# An antibody Fv against a Kentron phospholipid transport protein

The target is the phospholipid transport system transporter-binding protein from unclassified Candidatus Kentron.

Target (residues unprefixed): MTETVANADLRAAGQGKFSLSGELTFASVPYLWRKGKYPFPDADRVALDLGEVTHSDSAGLALMLEWLRQSRIRSAALEFRNVPKQMLSLARTAGIDSLLRPSEPRINHPPMRKS

Starting Fv (heavy chain H:, light chain L:, each numbered sequentially): VH: QVQLVQSGAEVKKPGSSVKVSCKASGGSITDDVIGWVRQAPGQGLEWVGSVMVFPGVANYARKFQGRVTITADKSSNIAYMELTSLRFEDTAVYYCARVGLTFDDRKGRVIDYFLDVWGQGTTVTVSS VL: QSALTQPPSASGSPGQSVTISCTGTYNDGDRYARVSWYQQHAGKVPKLMIFEDSKRPSGVPDRFSGSKSGNTASLTVSGLQAEDEADYYCSSFDFALPQFVFGGGTKLTVL

Here is the predicted structure of the unmutated complex.
């Protein structure tokens, strides 16, 4: 009998790169959440490849937003790469699709900071 | 040990709303999923829906979509279920329950979900 | 989606064994979690008796045992006692919905 599972797997790919695969849903996100509020190392930049995410619901989006929030607390740049079309469509319906796009590179001009 | 204590019995008229609370003690439910199950008189158990307490994301059975809202307040350790546009057939005992899980860390997957801690139930009677 | 099918009733005499079946309608190993069983005495709250097909929570007597073969899960109550008279529900989590699904329940009568 094949075991029934909710698959959501986060893997290190070296040099601050990570890959997330499977489904990011109400069925799988509680597992990921239990592994820790921010699973990435203390690094200035983290790249998270979402290309093998097969499906997401609002729980998956909520997890990505929380990890983004935590990266800002740590003064880290969390970048999402290869975000699936289904996930972008869901994010656009919720008005948050811009948060899943890579940040533009920073140069020394003052668009966002006052300090 | 986490315990779930629910609000008291309610008598409601058709077309009105009810909001049932589910307070946890003996531990935080911040990392938990709280589900809601109802049982009409003489009937079996019926799933209503659930909320991941953090980040507050809920999921509802199709039958209740549009009439139910399930929420949680992690700071007070309380989950809520609100059911609107009440009908006579909504007369039931409503239970909250904590969703337990087991998982395989090496494979990054959930093996099982189950309802390990139950509230005492809240009787909702819809009567004219 | 799929229903879990239980017999509506079962009975046995004190000291005997009774087995209650729970059959799913889908053979999809990726979609459904393991089976859990709940005991409910009349007027009382359900209590988890079995999870992961065959595991007992602390405090559940070992005369309650669970098994699963194919699409059929079984709860066996051995050494039947009067206090075992209750309704018994099987349940599984449907990962695709995602939601819990319950069987219709089995009323166990101790003769």
């Amino acid at each position: 009998m094949t075991e029934t599972v909710a698959n959501a797997d986060l893997r290190a790919a070296g040099q601050g790169k990570f890959s997330l695969s499977g489904e990011l849903t109400f069925a799988s996100v509680p597992y990921l959440w239990r592994k820790g509020k921010y699973p990435f190392p203390d690094a200035d930049r983290v790249a998270l490849d979402l290309g093998e995410v097969t499906h997401s619901d609002s729980a998956g989006l909520a997890l990505m937003l929380e990890w983004l929030r935590q990266s800002r607390i740590r003064s880290a740049a969390l970048e999402f790469r290869n975000v699936p079309k289904q996930m972008l469509s869901l994010a656009r319906t919720a008005g948050i699709d811009s948060l899943l796009r890579p940040s533009e590179p920073r140069i020394n001009h003052p668009p966002m900071r006052k300090s | 040990q986490v315990q779930l204590v629910q609000s008291g019995a309610e008598v409601k008229k058709p077309g009105s709303s009810v909001k049932v609370s589910c307070k946890a003690s003996g531990g935080s439910i911040t990392d938990d999923v709280i589900g809601w199950v109802r049982q009409a008189p003489g009937q079996g158990l019926e799933w209503v829906g659930s909320v991941m307490v953090f980040p507050g994301v809920a999921n509802y059975a199709r039958k209740f979509q549009g009439r139910v809202t399930i929420t949680a307040d992690k700071s007070s350790n309380i989950a809520y279920m609100e059911l609107t546009s009440l009908r006579f057939e909504d007369t039931a005992v409503y239970y909250c329950a904590r969703v337990g899980l087991t998982f395989d860390d090496r494979k990054g997957r959930v093996i099982d979900y189950f309802l390990d801690v139950w509230g005492q139930g809240t009787t909702v009677t819809v009567s004219s | 989606q799929s229903a879990l099918t239980q017999p509506p009733s079962a009975s046995g005499s004190p000291g005997q064994s009774v087995t209650i079946s729970c059959t799913g309608t889908y053979n999809d190993g990726d979609r459904y979690a393991r089976v859990s069983w709940y005991q409910q005495h009349a007027g009382k709250v359900p209590k988890l008796m079995i999870f992961e097909d065959s595991k007992r929570p602390s405090g559940v007597p070992d005369r309650f045992s669970g098994s699963k073969s194919g699409n059929t899960a079984s709860l066996t109550v051995s050494g039947l006692q009067a206090e075992d008279e209750a309704d018994y529900y099987c349940s599984s989590f449907d990962f695709a919905l995602p939601q819990f699904v319950f069987g219709g329940g089995t009323k166990l009568t101790v003769l």

All structures and outcomes here are computed predictions, unverified by experiment.

## 1. L:Phe93→Tyr

In CDR-L3, L:Phe93 rests against Ala27. Tyrosine is predicted to improve binding and enters the baseline. It only grazes Phe26 and Ala27, and contacts elsewhere with Thr4 and Val5 disappear, so the contacts do not explain the gain.

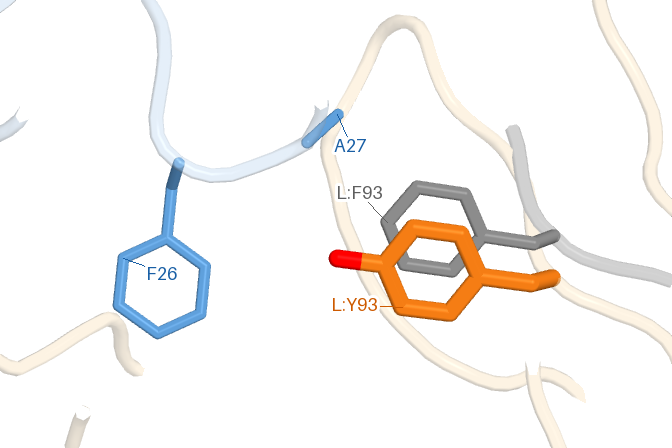
L:Phe93→Tyr beside Phe26 and Ala27, with the old side chain gray, the new one orange and target residues blue. The close-ups each come from a single predicted structure, whose polar contacts are dashed; the text counts only contacts that most of the models share.

## 2. H:Asp105→Lys

H:Asp105, in CDR-H3, hydrogen-bonds to Tyr31. With lysine, predicted affinity decreases sharply, and the baseline stands. No reliable binding geometry emerges. A likely reason is that lysine reverses the charge and cannot accept a hydrogen bond from the tyrosine hydroxyl.

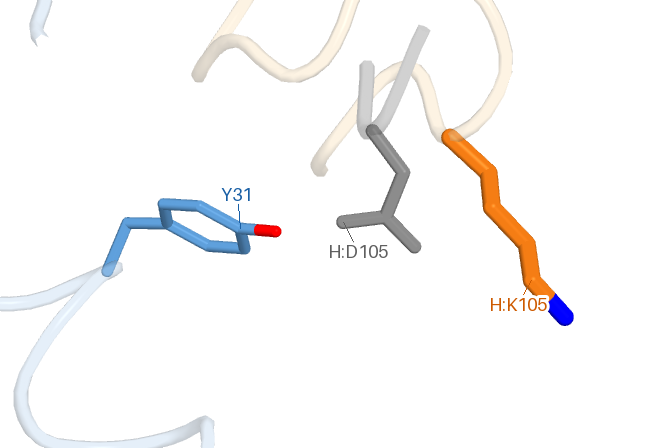
H:Asp105→Lys beside Tyr31.

## 3. H:Asp105→His + L:Tyr93→Arg

These swaps replace the aspartate bonded to Tyr31 and the tyrosine brushing Phe26 and Ala27. The predicted effect is strongly negative, and neither is kept. The complex becomes uncertain, perhaps through loss of the carboxylate, a new charge beside nonpolar residues, or both.

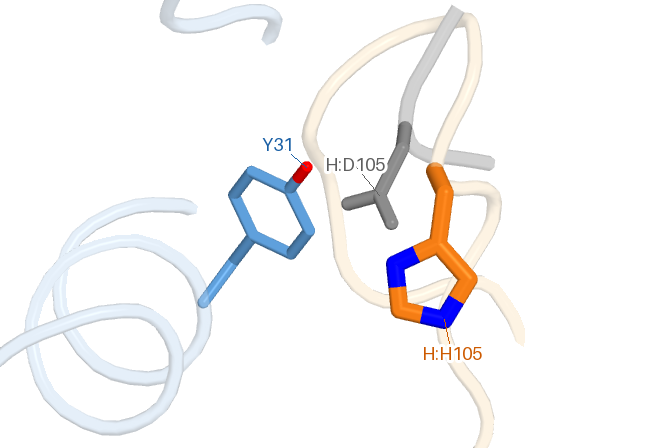
H:Asp105→His beside Tyr31.

## 4. H:Leu101→Phe + H:Asp105→Thr

Within CDR-H3, H:Leu101 touches Pro30 and Arg34, while H:Asp105 bonds to Tyr31. The pair is predicted to impair binding severely and is discarded. The Fv has no dependable placement. Phenylalanine may crowd the target helix, or neutral threonine may substitute poorly for aspartate.

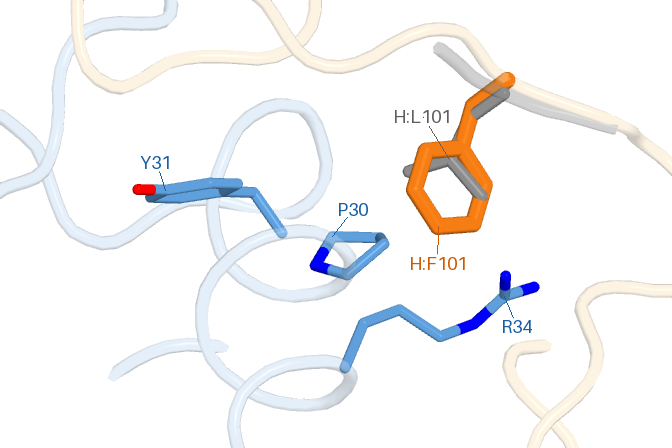
H:Leu101→Phe, overlaid on the baseline pose, with Pro30, Tyr31 and Arg34.

## 5. H:Gly108→Ser + H:Tyr113→His

Also in CDR-H3, H:Gly108 pairs backbone to backbone with Ala8. H:Tyr113 bonds to the Ala27 backbone and touches Ala27 and Pro30. Predicted affinity increases, and both swaps join the baseline.

Serine keeps the Ala8 bond, adds one to Asp9, and contacts Asp9 and Tyr31, whereas histidine only skims Ala27. Elsewhere, H:Pro55 trades Ala62 for Trp33. The small hydroxyl suits a carboxylate partner, but this step cannot apportion the credit.

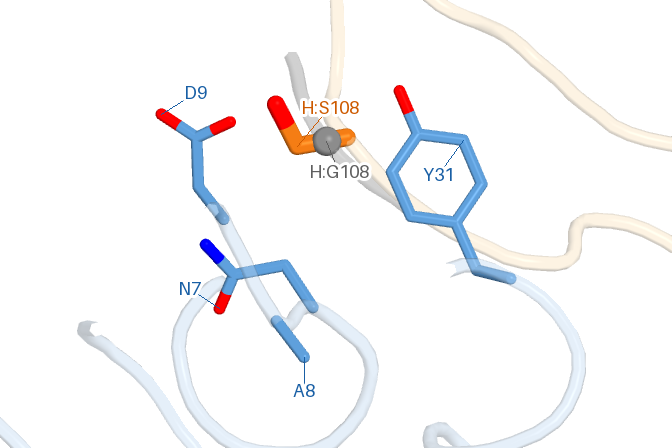
H:Gly108→Ser with Asn7, Ala8, Asp9 and Tyr31.

## 6. L:Tyr93→Leu

L:Tyr93 now lies against Ala27. Leucine has a negative predicted effect, so tyrosine stays. The Ala27 contact survives and H:His113 gains a bond there, but the H:Asp31–Lys37 salt bridge and H:Asp105–Tyr31 bond disappear. Tyrosine may matter indirectly, by positioning the surrounding loops.

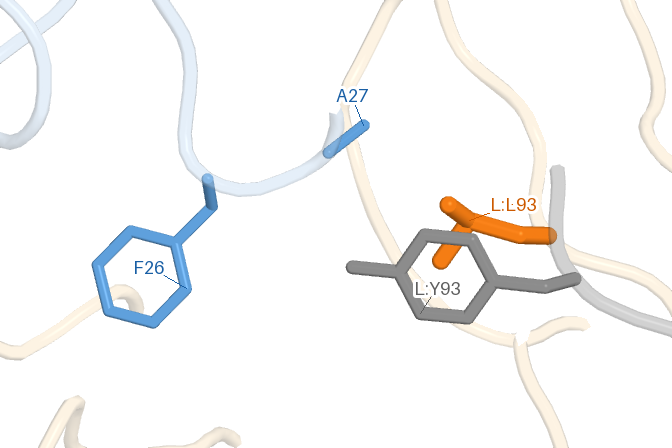
L:Tyr93→Leu beside Phe26 and Ala27.

## 7. H:Asn59→Trp

H:Asn59 is among the CDR-H2 residues surrounding Phe26. Predicted affinity decreases steeply with tryptophan, leaving the baseline unchanged. No trustworthy complex results; the indole is probably too large for this space.

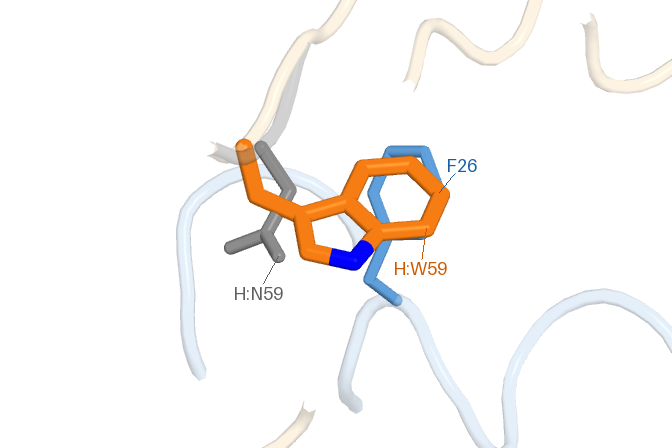
H:Asn59→Trp, overlaid on the baseline pose, beside Phe26.

## 8. L:Tyr93→Ile + L:Phe95→Glu

Both CDR-L3 rings touch Ala27, and L:Phe95 also reaches Ala6. Replacing them is predicted to impair binding greatly, so both remain. The variant's orientation is unresolved. Burying glutamate against two alanines would plausibly be costly, although isoleucine may contribute too.

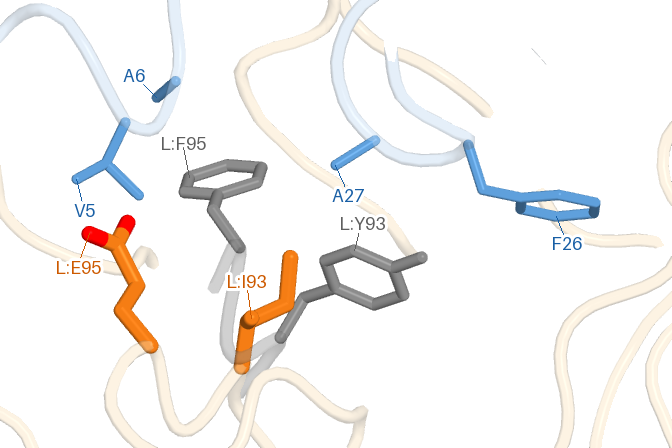
L:Tyr93→Ile + L:Phe95→Glu, overlaid on the baseline pose, with Val5, Ala6, Phe26 and Ala27.

## 9. H:Pro55→Tyr

In CDR-H2, H:Pro55 contacts Trp33. The predicted effect is essentially neutral, and proline stays in the baseline. Tyrosine reaches Trp33, Ala62, Leu63 and Glu66, while H:Ser50 loses Phe26 and H:Arg109 loses Ala6. Those losses, or the cost of stripping water from the hydroxyl, may cancel the broader contact.

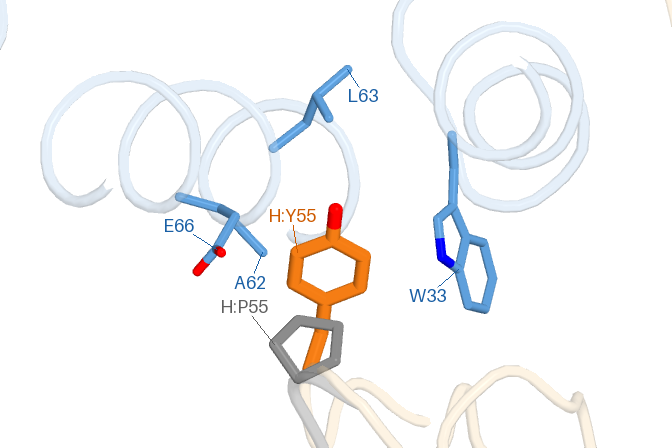
H:Pro55→Tyr with Trp33, Ala62, Leu63 and Glu66.

## 10. H:Asp31→Ala + L:Phe95→Ser

H:Asp31, in CDR-H1, forms a salt bridge with Lys37, and L:Phe95 covers Ala6 and Ala27. Predicted affinity decreases markedly, and the pair is dropped. No clear bound arrangement remains. The swaps remove a charge pair and a hydrophobic surface together, so either could be responsible.

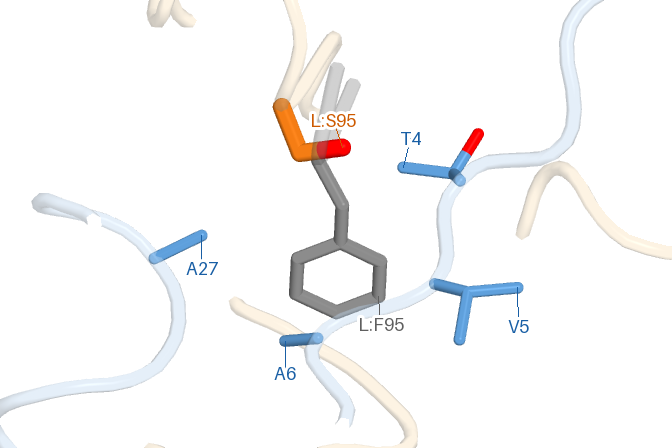
L:Phe95→Ser with Thr4, Val5, Ala6 and Ala27.

## 11. H:Ser108→Trp + L:Pro98→Met

H:Ser108 bonds to Ala8 and Asp9 and touches Tyr31; L:Pro98, in CDR-L3, meets Ala27. The predicted effect is very negative, and the baseline holds.

Tryptophan contacts Leu10 and Tyr31 but makes neither hydrogen bond, methionine touches Phe26 and Ala27, and the Fv shifts on the target. Added bulk may displace the loops from their partners.

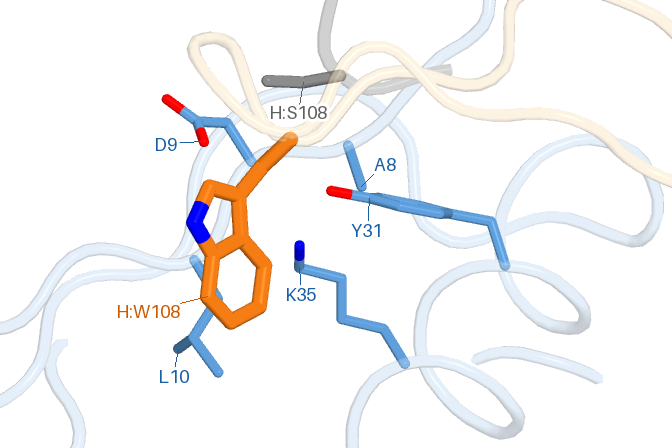
H:Ser108→Trp with Ala8, Asp9, Leu10, Tyr31 and Lys35.

## 12. H:Pro55→Phe

H:Pro55 still rests on Trp33. Phenylalanine is predicted to improve binding and is carried forward. Like tyrosine, it spans Trp33, Ala62, Leu63 and Glu66; H:Asp31 also regains a hydrogen bond to Trp33. Since the two side chains differ only by a hydroxyl, this largely nonpolar helical patch appears to prefer a purely hydrocarbon ring.

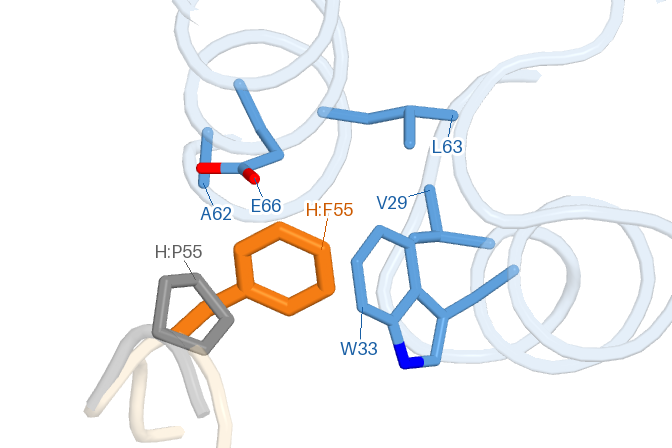
H:Pro55→Phe with Val29, Trp33, Ala62, Leu63 and Glu66.

## 13. L:Ala96→Asn + L:Pro98→His

In CDR-L3, L:Ala96 has no persistent target contact, while L:Pro98 now touches Phe26 and Ala27. The predicted effect is positive, making this the new baseline.

Histidine keeps both contacts, adds Thr25 and hydrogen-bonds to Asp57. L:Tyr26 also gains Met1, and L:Arg31 gains Thr4 and Val5. A polar ring suits these mixed surroundings, but asparagine, though still without a steady partner, could help by reshaping the loop.

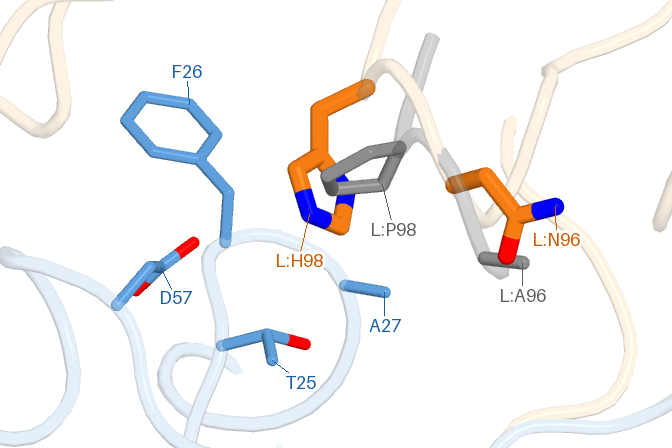
L:Ala96→Asn + L:Pro98→His with Thr25, Phe26, Ala27 and Asp57.

## 14. H:Val110→Ile

H:Val110, in CDR-H3, pairs with the Ala6 backbone and leans on Tyr31. One extra carbon is predicted to impair binding severely, so valine stays. Isoleucine keeps Tyr31 but loses the Ala6 bond. Despite new contacts elsewhere, the H:Asp105–Tyr31 and H:His113–Ala27 bonds also break, suggesting that a tightly fitted loop is pushed out of position.

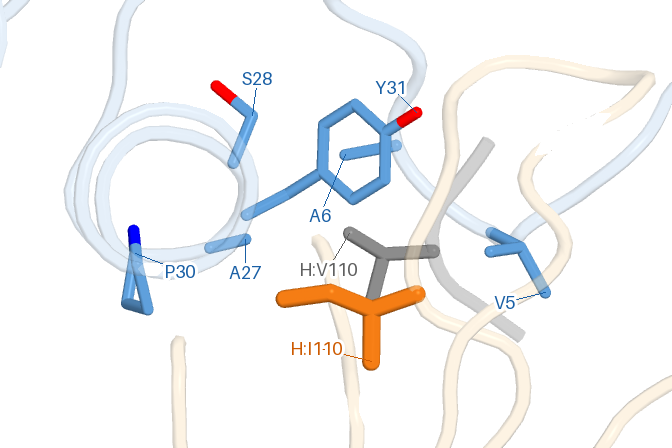
H:Val110→Ile with Val5, Ala6, Ala27, Ser28, Pro30 and Tyr31.

## 15. H:Ser108→Tyr

H:Ser108 holds Ala8 through its backbone and Asp9 through its hydroxyl. With tyrosine, predicted affinity decreases greatly, and the swap is rejected. The ring touches Asp9, but both hydrogen bonds vanish. As with tryptophan, bulk probably prevents close approach to the target strand.

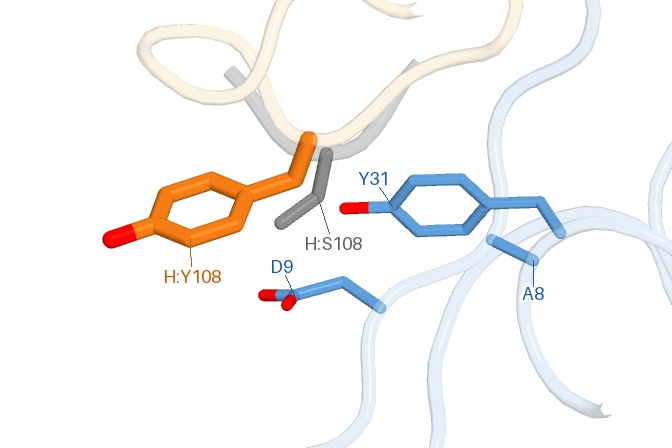
H:Ser108→Tyr with Ala8, Asp9 and Tyr31.

## The final design

The best design comes from step 13 and is predicted to bind far better than the start. It carries H:Pro55→Phe + H:Gly108→Ser + H:Tyr113→His + L:Phe93→Tyr + L:Ala96→Asn + L:Pro98→His, and its interface is modelled with confidence.

Final Fv: VH: QVQLVQSGAEVKKPGSSVKVSCKASGGSITDDVIGWVRQAPGQGLEWVGSVMVFFGVANYARKFQGRVTITADKSSNIAYMELTSLRFEDTAVYYCARVGLTFDDRKSRVIDHFLDVWGQGTTVTVSS VL: QSALTQPPSASGSPGQSVTISCTGTYNDGDRYARVSWYQQHAGKVPKLMIFEDSKRPSGVPDRFSGSKSGNTASLTVSGLQAEDEADYYCSSYDFNLHQFVFGGGTKLTVL

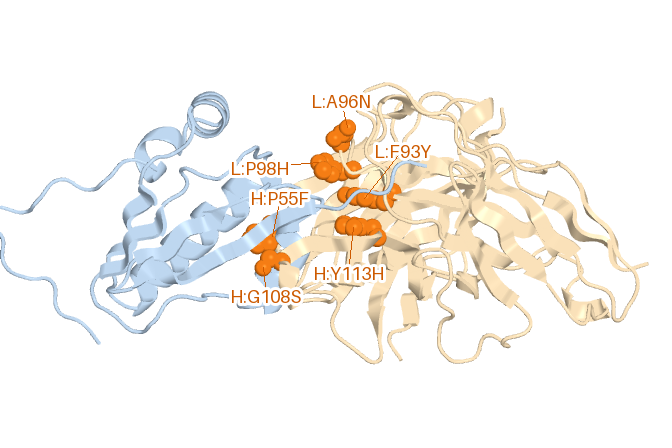
The final complex, with the target pale blue, the binder pale orange and changed side chains as orange spheres.

## What this target wants

The predictions favor a closely fitted CDR-H3: a small side chain such as serine at H:108 and valine at H:110, allowing backbone bonds to Ala8 and Ala6. They also favor aspartate at H:105, which in the final model bonds to Tyr31 and pairs with Lys35.

The preferred rings are phenylalanine at H:55, against Trp33, Ala62 and Leu63, and tyrosine at L:93, beside Ala27. Support for H:Asp31 opposite Lys37, L:Phe95 over Ala6 and Ala27, L:His98 near Asp57 and H:His113 beside Ala27 comes only from paired swaps.

The predictions argue against extra bulk at H:59, H:108 and H:110, a positive charge at H:105, leucine at L:93 and, less certainly, polar replacements at L:95. Added contact seems most useful when it leaves the CDR-H3 backbone bonds intact.